A lone tyrosine stands on a loop at the edge of this binding site, beside a stretch of beta sheet where valines mingle with acidic side chains. The target is a DUF4926 domain-containing protein from Sandarakinorhabdus, and the binder is a 92-residue minibinder.

Target sequence: MNIAHFSARHRATPAELDSVRLRVDVVADGITIPAGAEGVVVAVYGDGKACEVEFIAPVHAVVTVELSQIA

Starting binder: SIVIPKILNVGGLTFNAEFRIIPLKEGRTVITVPEQYVPKSLVKDVDRFAEDVRKEVSKVLKELGLTGFEVKVKAEPASPKILRIKILATPQ

In silico complex, binder last:
């Protein structure tokens, strides 16, 4: 491999204003945001393992999303 | 969350924007604006346009009395002919 530090299985920590897509459904406060939904990162927690993501569809919601839940 | 409709005027273009004031679970408040879409043909310099959007949003926040926020803008392709403009304001 020509790229020594690249791992196909690691997801880089997203930054604010990155678009991300859910790989699984996420439920928060009775709202289900389905797998495949695209949202925008609005905050990243200091350990880089979770972020706040704003979704517009199917409904407007801001939910805490772990990196493992992102495609 | 609180939604405040505003008009953004940038580079001769007018956008109907909803400012969303969003308290996060960790206690900080962020302000979001839905993504804006603009034909690439209307934008000569994408980075300059993004900076002009940032300035206009900052101006509107000041008019609303929402001080202490840093505005970030990202302009990127949505398609071969359309730019997507992402906007976020976070506490300084």
């Amino acid at each position: 491999m020509n790229i020594a530090h690249f791992s196909a299985r690691h997801r880089a920590t997203p930054a604010e204003l990155d678009s991300v897509r859910l790989r699984v459904d996420v439920v928060a406060d009775g709202i289900t945001i389905p797998a495949g939904a695209e949202g925008v990162v609005v905050a990243v927690y200091g350990d880089g393992k979770a972020c706040e993501v704003e979704f517009i569809a199917p409904v407007h919601a801001v939910v805490t999303v772990e990196l493992s839940q992102i495609a | 969350s609180i939604v405040i409709p505003k008009i953004l005027n940038v580079g001769g273009l007018t956008f109907n924007a909803e400012f969303r004031i969003i308290p996060l679970k960790e206690g900080r408040t962020v302000i979001t604006v839905p993504e804006q879409y603009v034909p690439k043909s209307l934008v000569k310099d994408v980075d300059r346009f993004a900076e002009d959007v940032r300035k206009e949003v900052s101006k509107v926040l000041k008019e609303l009395g929402l001080t202490g926020f840093e505005v970030k803008v990202k302009a990127e392709p949505a398609s071969p002919k359309i730019l997507r403009i992402k906007i976020l304001a976070t506490p300084q």

Every structure here is a computer model, and every verdict on binding comes from a prediction, with nothing measured. Each variant is compared with the baseline, the best design up to that point.

## E26M

What happens when the binder's Glu26, a loop residue resting against that tyrosine, the target's Tyr45, becomes methionine?

Predicted affinity rises, and E26M joins the baseline. Met26 lies against the same ring. A flexible, nonpolar side chain probably suits an aromatic surface better than a carboxylate does, especially on a target already rich in negative charge.

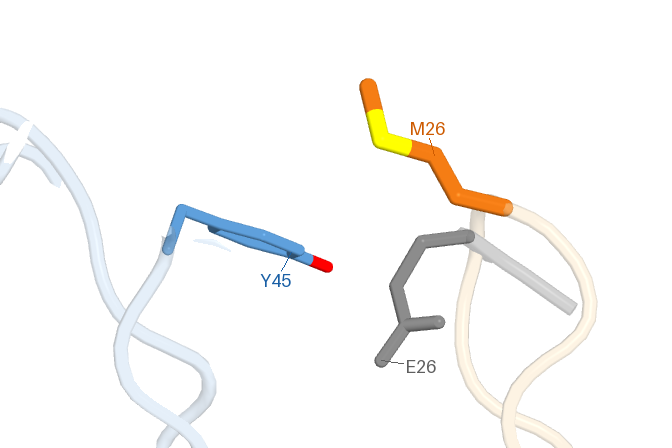
E26M beside Tyr45, with the old side chain in gray, the new one in orange and the target's residues in blue. Only one of the repeated predictions is pictured each time, with dashes for its possible hydrogen bonds; the text goes by what most predictions agree on, which may be fewer bonds.

## L88M

The binder's Leu88 sits on a strand, nestled against the target's Glu16, Leu17 and Val42. How does methionine fare there?

It comes out behind in the prediction. Met88 reaches the same neighbors, so the contacts alone don't explain the loss. Leucine's branched, less flexible shape may simply fit this spot better.

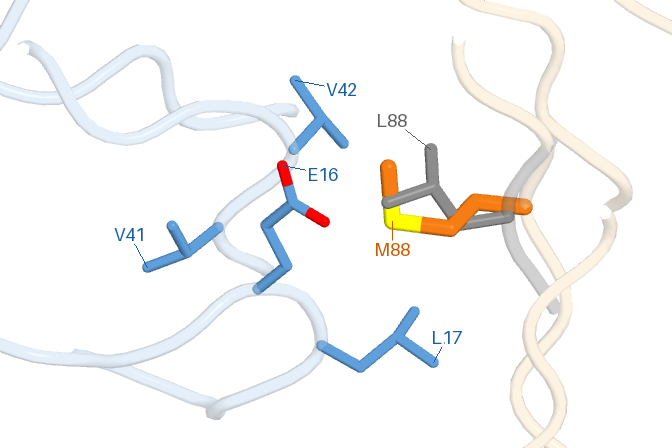
L88M with the target's Glu16, Leu17, Val41 and Val42.

## L24V

On another binder strand, Leu24 leans on the target's Glu52. What does shortening it to valine do?

Predicted affinity falls. Val24 still meets Glu52, and the binder's Lys25 even gains contacts with the target's Tyr45 and Thr64, including a backbone hydrogen bond to Tyr45. Those additions evidently don't compensate, perhaps because valine covers less of the surface than leucine.

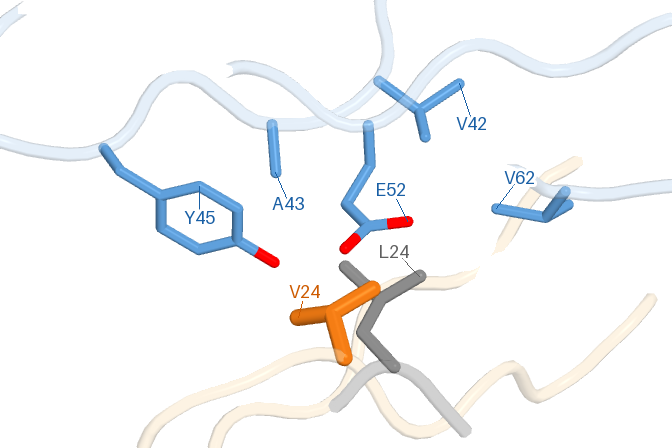
L24V among the target's Val42, Ala43, Tyr45, Glu52 and Val62.

## K86F

The binder's Lys86 lies along the target's Leu17 and hydrogen bonds to both its backbone and Ser19. What if phenylalanine takes over?

The prediction is about level, and the baseline keeps lysine. Phe86 gives up the hydrogen bonds and settles against the target's Val40. New hydrophobic contact seems to roughly repay the lost polar interactions.

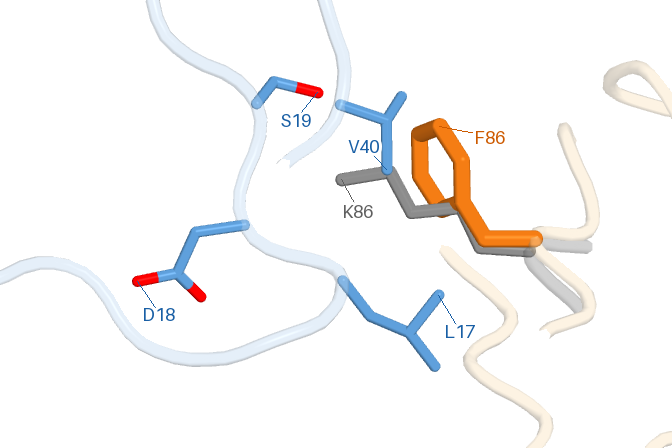
K86F with the target's Leu17, Asp18, Ser19 and Val40.

## V30A

Val30, on a binder strand, meets the target's Val42. What comes of trimming it to alanine?

The variant underperforms badly in silico. Ala30 makes no consistent contact with the target, and a new touch between the binder's Lys25 and the target's Thr64 is no substitute. The valine pair probably forms part of the interface's hydrophobic center, where a lone methyl group leaves a gap.

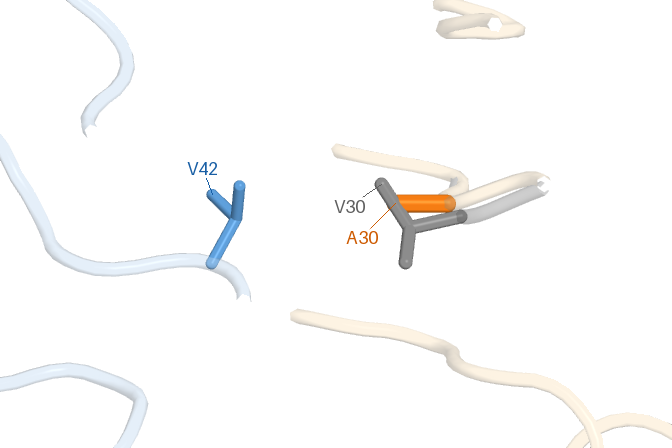
V30A opposite the target's Val42.

## R20A

The binder's Arg20 reaches from its strand to lie against His60 on a target loop. How does alanine compare?

Predicted affinity is lower. Ala20 only grazes the histidine. Lost reach is a likely cause, though the edit also removes a positive charge facing an acidic target, and this variant can't separate the two effects.

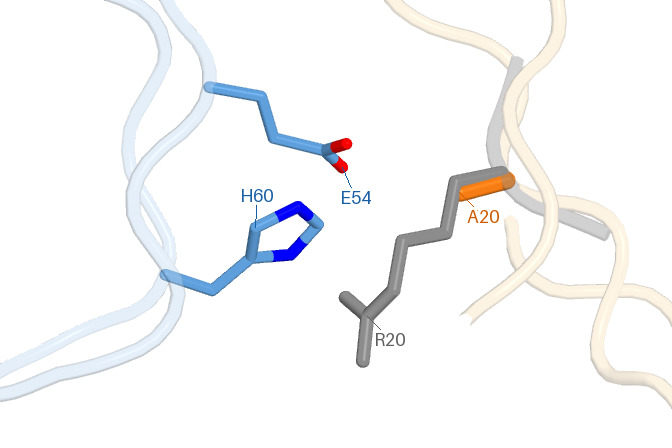
R20A near the target's Glu54 and His60.

## K25N

Lys25, in a binder loop, just brushes the target's Tyr45, Glu52 and Thr64. What does asparagine make of this position?

It comes out behind in the prediction, even though Asn25 forms a hydrogen bond to Glu52. An exposed hydrogen bond competes with water and often earns little. Lysine's positive charge near the glutamate may be worth more.

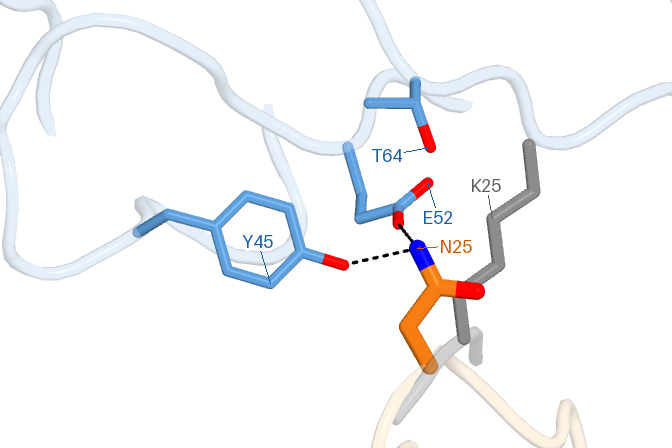
K25N with the target's Tyr45, Glu52 and Thr64.

## R28K

Arg28, on a binder strand, forms a salt bridge with the target's Glu16. What follows from swapping it for lysine?

The variant outperforms the baseline in silico, so R28K is carried forward alongside E26M. Yet Lys28 has no persistent contact with the target, and the contacts offer no explanation for the gain. The edit keeps the positive charge, but this particular salt bridge appears dispensable.

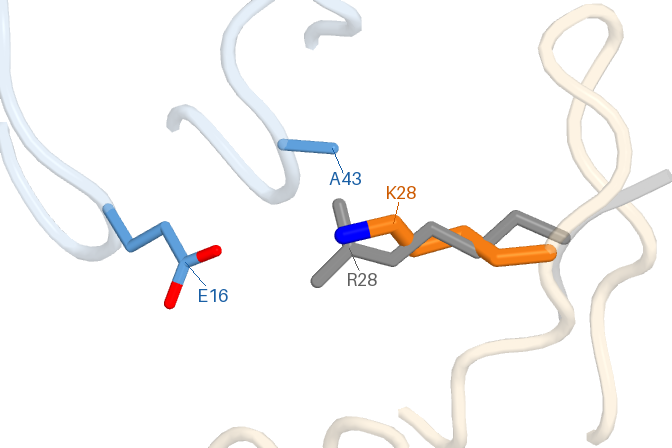
R28K near the target's Glu16 and Ala43.

## L88R

Back at the binder's Leu88, which sits against the target's Glu16, Leu17 and Val42, what does arginine do?

Predicted affinity falls sharply, and the model can no longer place the binder with confidence. That leaves no trustworthy contacts to read. Despite the nearby glutamate, a bulky charged group probably sits poorly against Leu17 and Val42. Together with the milder setback for methionine, this suggests a spot sensitive to both shape and polarity.

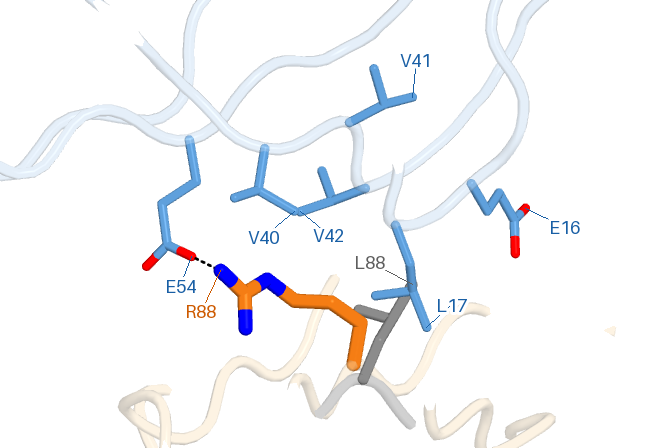
L88R with the target's Glu16, Leu17, Val40, Val41, Val42 and Glu54.

## T90V

Further along that binder strand, Thr90 skims the target's Glu16 and Val42. Does replacing its hydroxyl with a methyl, to give valine, matter?

Predicted affinity hardly moves, and threonine stays. Val90 is just as loosely engaged with the same residues, probably too peripheral for the extra hydrophobicity to count.

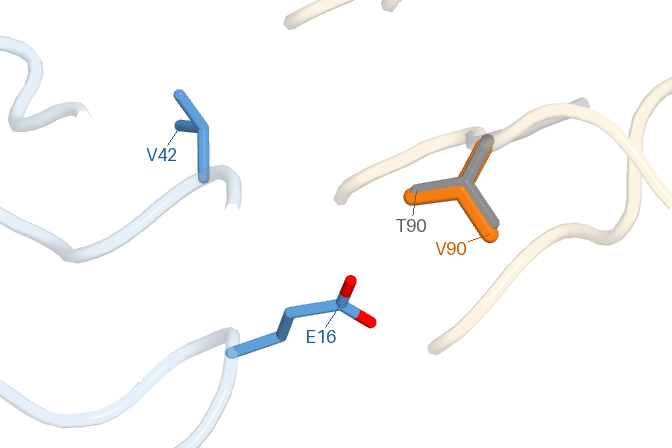
T90V near the target's Glu16 and Val42.

## T32V

The binder's Thr32, a strand residue, rests on the target's Glu54 and hydrogen bonds to it. What does the same swap to valine do here?

This variant comes out far behind in the prediction. Val32 touches Glu54 and the target's Val42 but cannot make the hydrogen bond. Elsewhere, the binder's Arg20 gains a hydrogen bond to the target's His60, while its Arg84 loses one to the target's Ser19. Since threonine and valine are close in shape, the hydroxyl is the likely difference: without it, a partly covered carboxylate loses a partner.

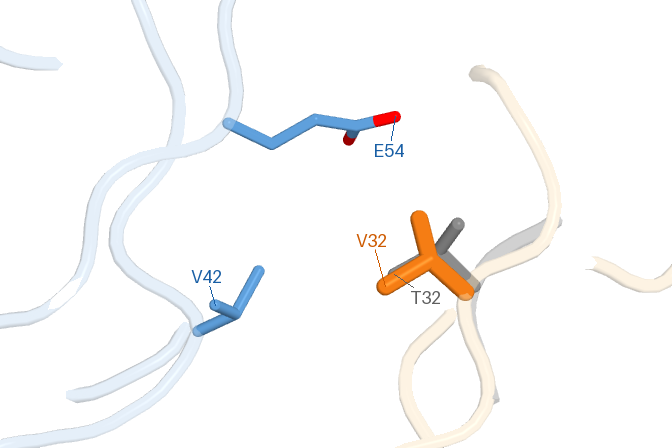
T32V with the target's Val42 and Glu54.

## K86E

How does the interface respond to reversing the charge of the binder's Lys86, which hydrogen bonds to the target's Ser19 and the backbone of Leu17?

Predicted affinity is much lower. The binder shifts position, Glu86 makes only glancing contact with the target's Leu17, Ser19 and Val40, and the binder's Arg84 loses its links to the target's Ser19 and Glu38. Phenylalanine was tolerated here, so losing lysine can't be the whole story. Glutamate offers little hydrophobic contact in exchange, and is probably repelled by the target's nearby Asp18 and Glu38.

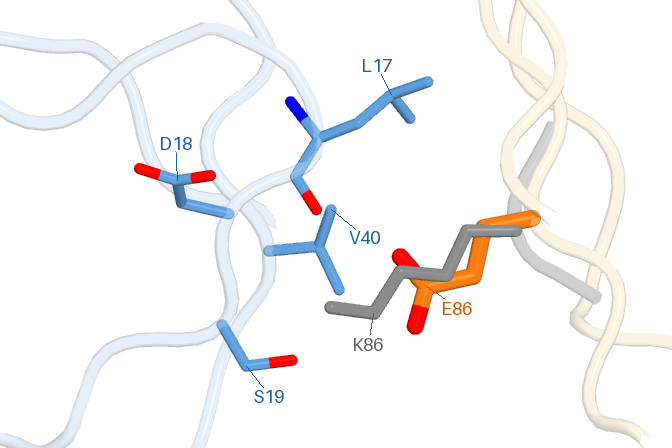
K86E with the target's Leu17, Asp18, Ser19 and Val40.

## K74F

Lys74, on a binder strand, lies against the target's Leu17 and forms a salt bridge with Asp18. How does phenylalanine do in its place?

It underperforms in silico. Phe74 keeps the contact with Leu17 but loses the salt bridge, and the hydrogen bond from the binder's Arg84 to the target's Ser19 goes too. Lysine likely suits this spot by doing both jobs, offering its carbon chain to the leucine and its charged tip to the aspartate.

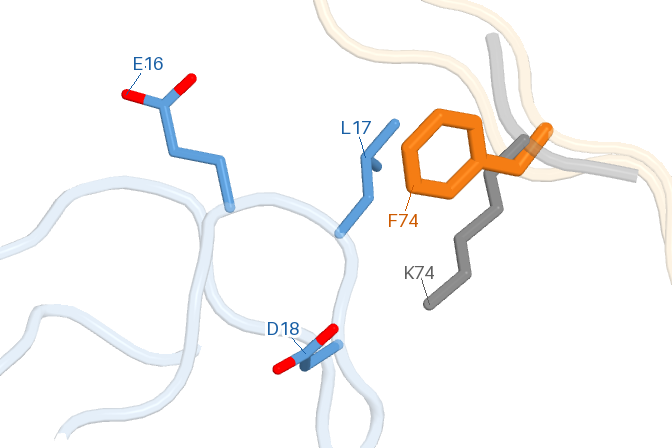
K74F with the target's Glu16, Leu17 and Asp18.

## L24S

What if the binder's Leu24, resting on the target's Glu52, becomes a small, polar serine?

Predicted affinity drops steeply. Ser24 scarcely reaches Glu52. The binder's Met26 picks up the target's Val44, but the binder's Val30 loses its contact with the target's Val42. The order of leucine, then valine, then serine suggests that this position needs nonpolar bulk, which may also help seat its neighbors.

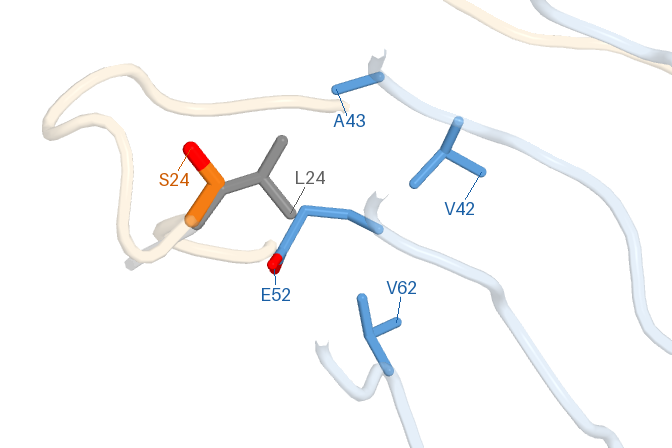
L24S among the target's Val42, Ala43, Glu52 and Val62.

## T90S

And what about serine for the binder's Thr90, with its light touch on the target's Glu16 and Val42?

The prediction is essentially unchanged, and the baseline stands. Ser90 remains at the fringe of the same residues. With both valine and serine tolerated, neither threonine's hydroxyl nor its methyl seems to matter much here.

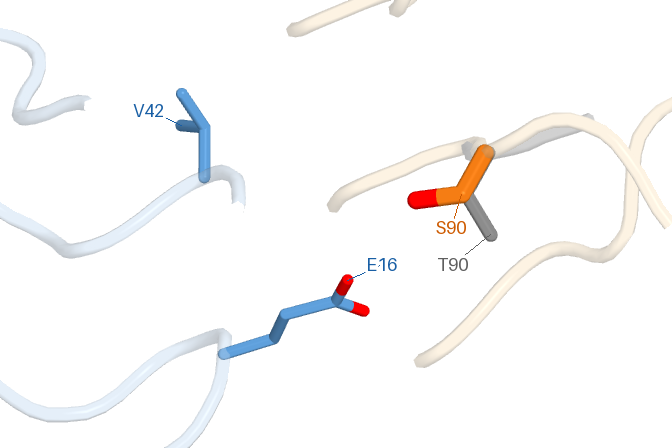
T90S near the target's Glu16 and Val42.

## M26E

In the baseline, the binder's Met26 now lies against the target's Ala43 as well as Tyr45. What does restoring glutamate do, with Lys28 in place?

The variant falls far behind in the prediction. Glu26 holds no stable contact with the target. The binder's Arg84 also loses its hydrogen bond to the target's Ser19, and the binder's Glu35 ends up near the like charge of the target's Glu38. This agrees with the earlier E26M result: the surface around Tyr45 appears to prefer a nonpolar partner to an acidic one.

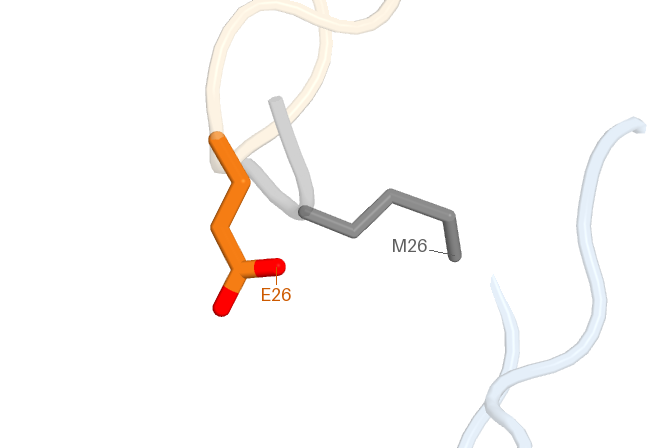
M26E, with the old binder laid onto the new pose and no target residue close enough to be drawn.

## The design and its target

The best design carries E26M and R28K. Its predicted affinity is much higher than that of the starting binder, and its interface is modelled with confidence.

Final binder: SIVIPKILNVGGLTFNAEFRIIPLKMGKTVITVPEQYVPKSLVKDVDRFAEDVRKEVSKVLKELGLTGFEVKVKAEPASPKILRIKILATPQ

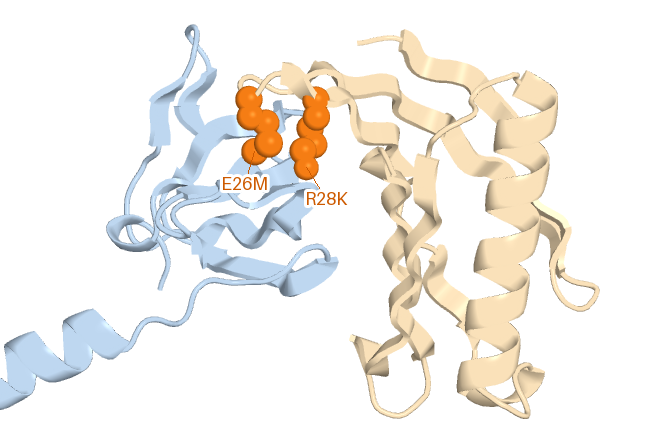
The final complex, with the target in pale blue, the binder in pale orange and the side chains that differ from the start as orange spheres.

The predictions favor a binder with well-fitted nonpolar side chains: Val30 and Leu88 against the target's Val42 and Leu17 patch, Leu24 over the target's Glu52, and Met26 on the target's Ala43 and Tyr45. Among the binder's polar residues, they favor Thr32's hydroxyl for the target's Glu54, Lys74's charge for its Asp18, and Arg20's long side chain for its His60.

On the binder's margins, lysine is preferred to asparagine at 25 and to arginine at 28. Position 86 accepts lysine or phenylalanine, and 90 accepts any of the small residues tried. The binder's Ile22, Lys72 and Arg84 also contact the target, at Val62, Glu16 and the Ser19 and Glu38 pair respectively, but were never edited.

The changes to avoid, by these predictions, are shrinking the binder's residues 20, 24 or 30, removing the hydroxyl at 32, putting glutamate at 26 or 86, and forcing arginine into the hydrophobic patch at 88.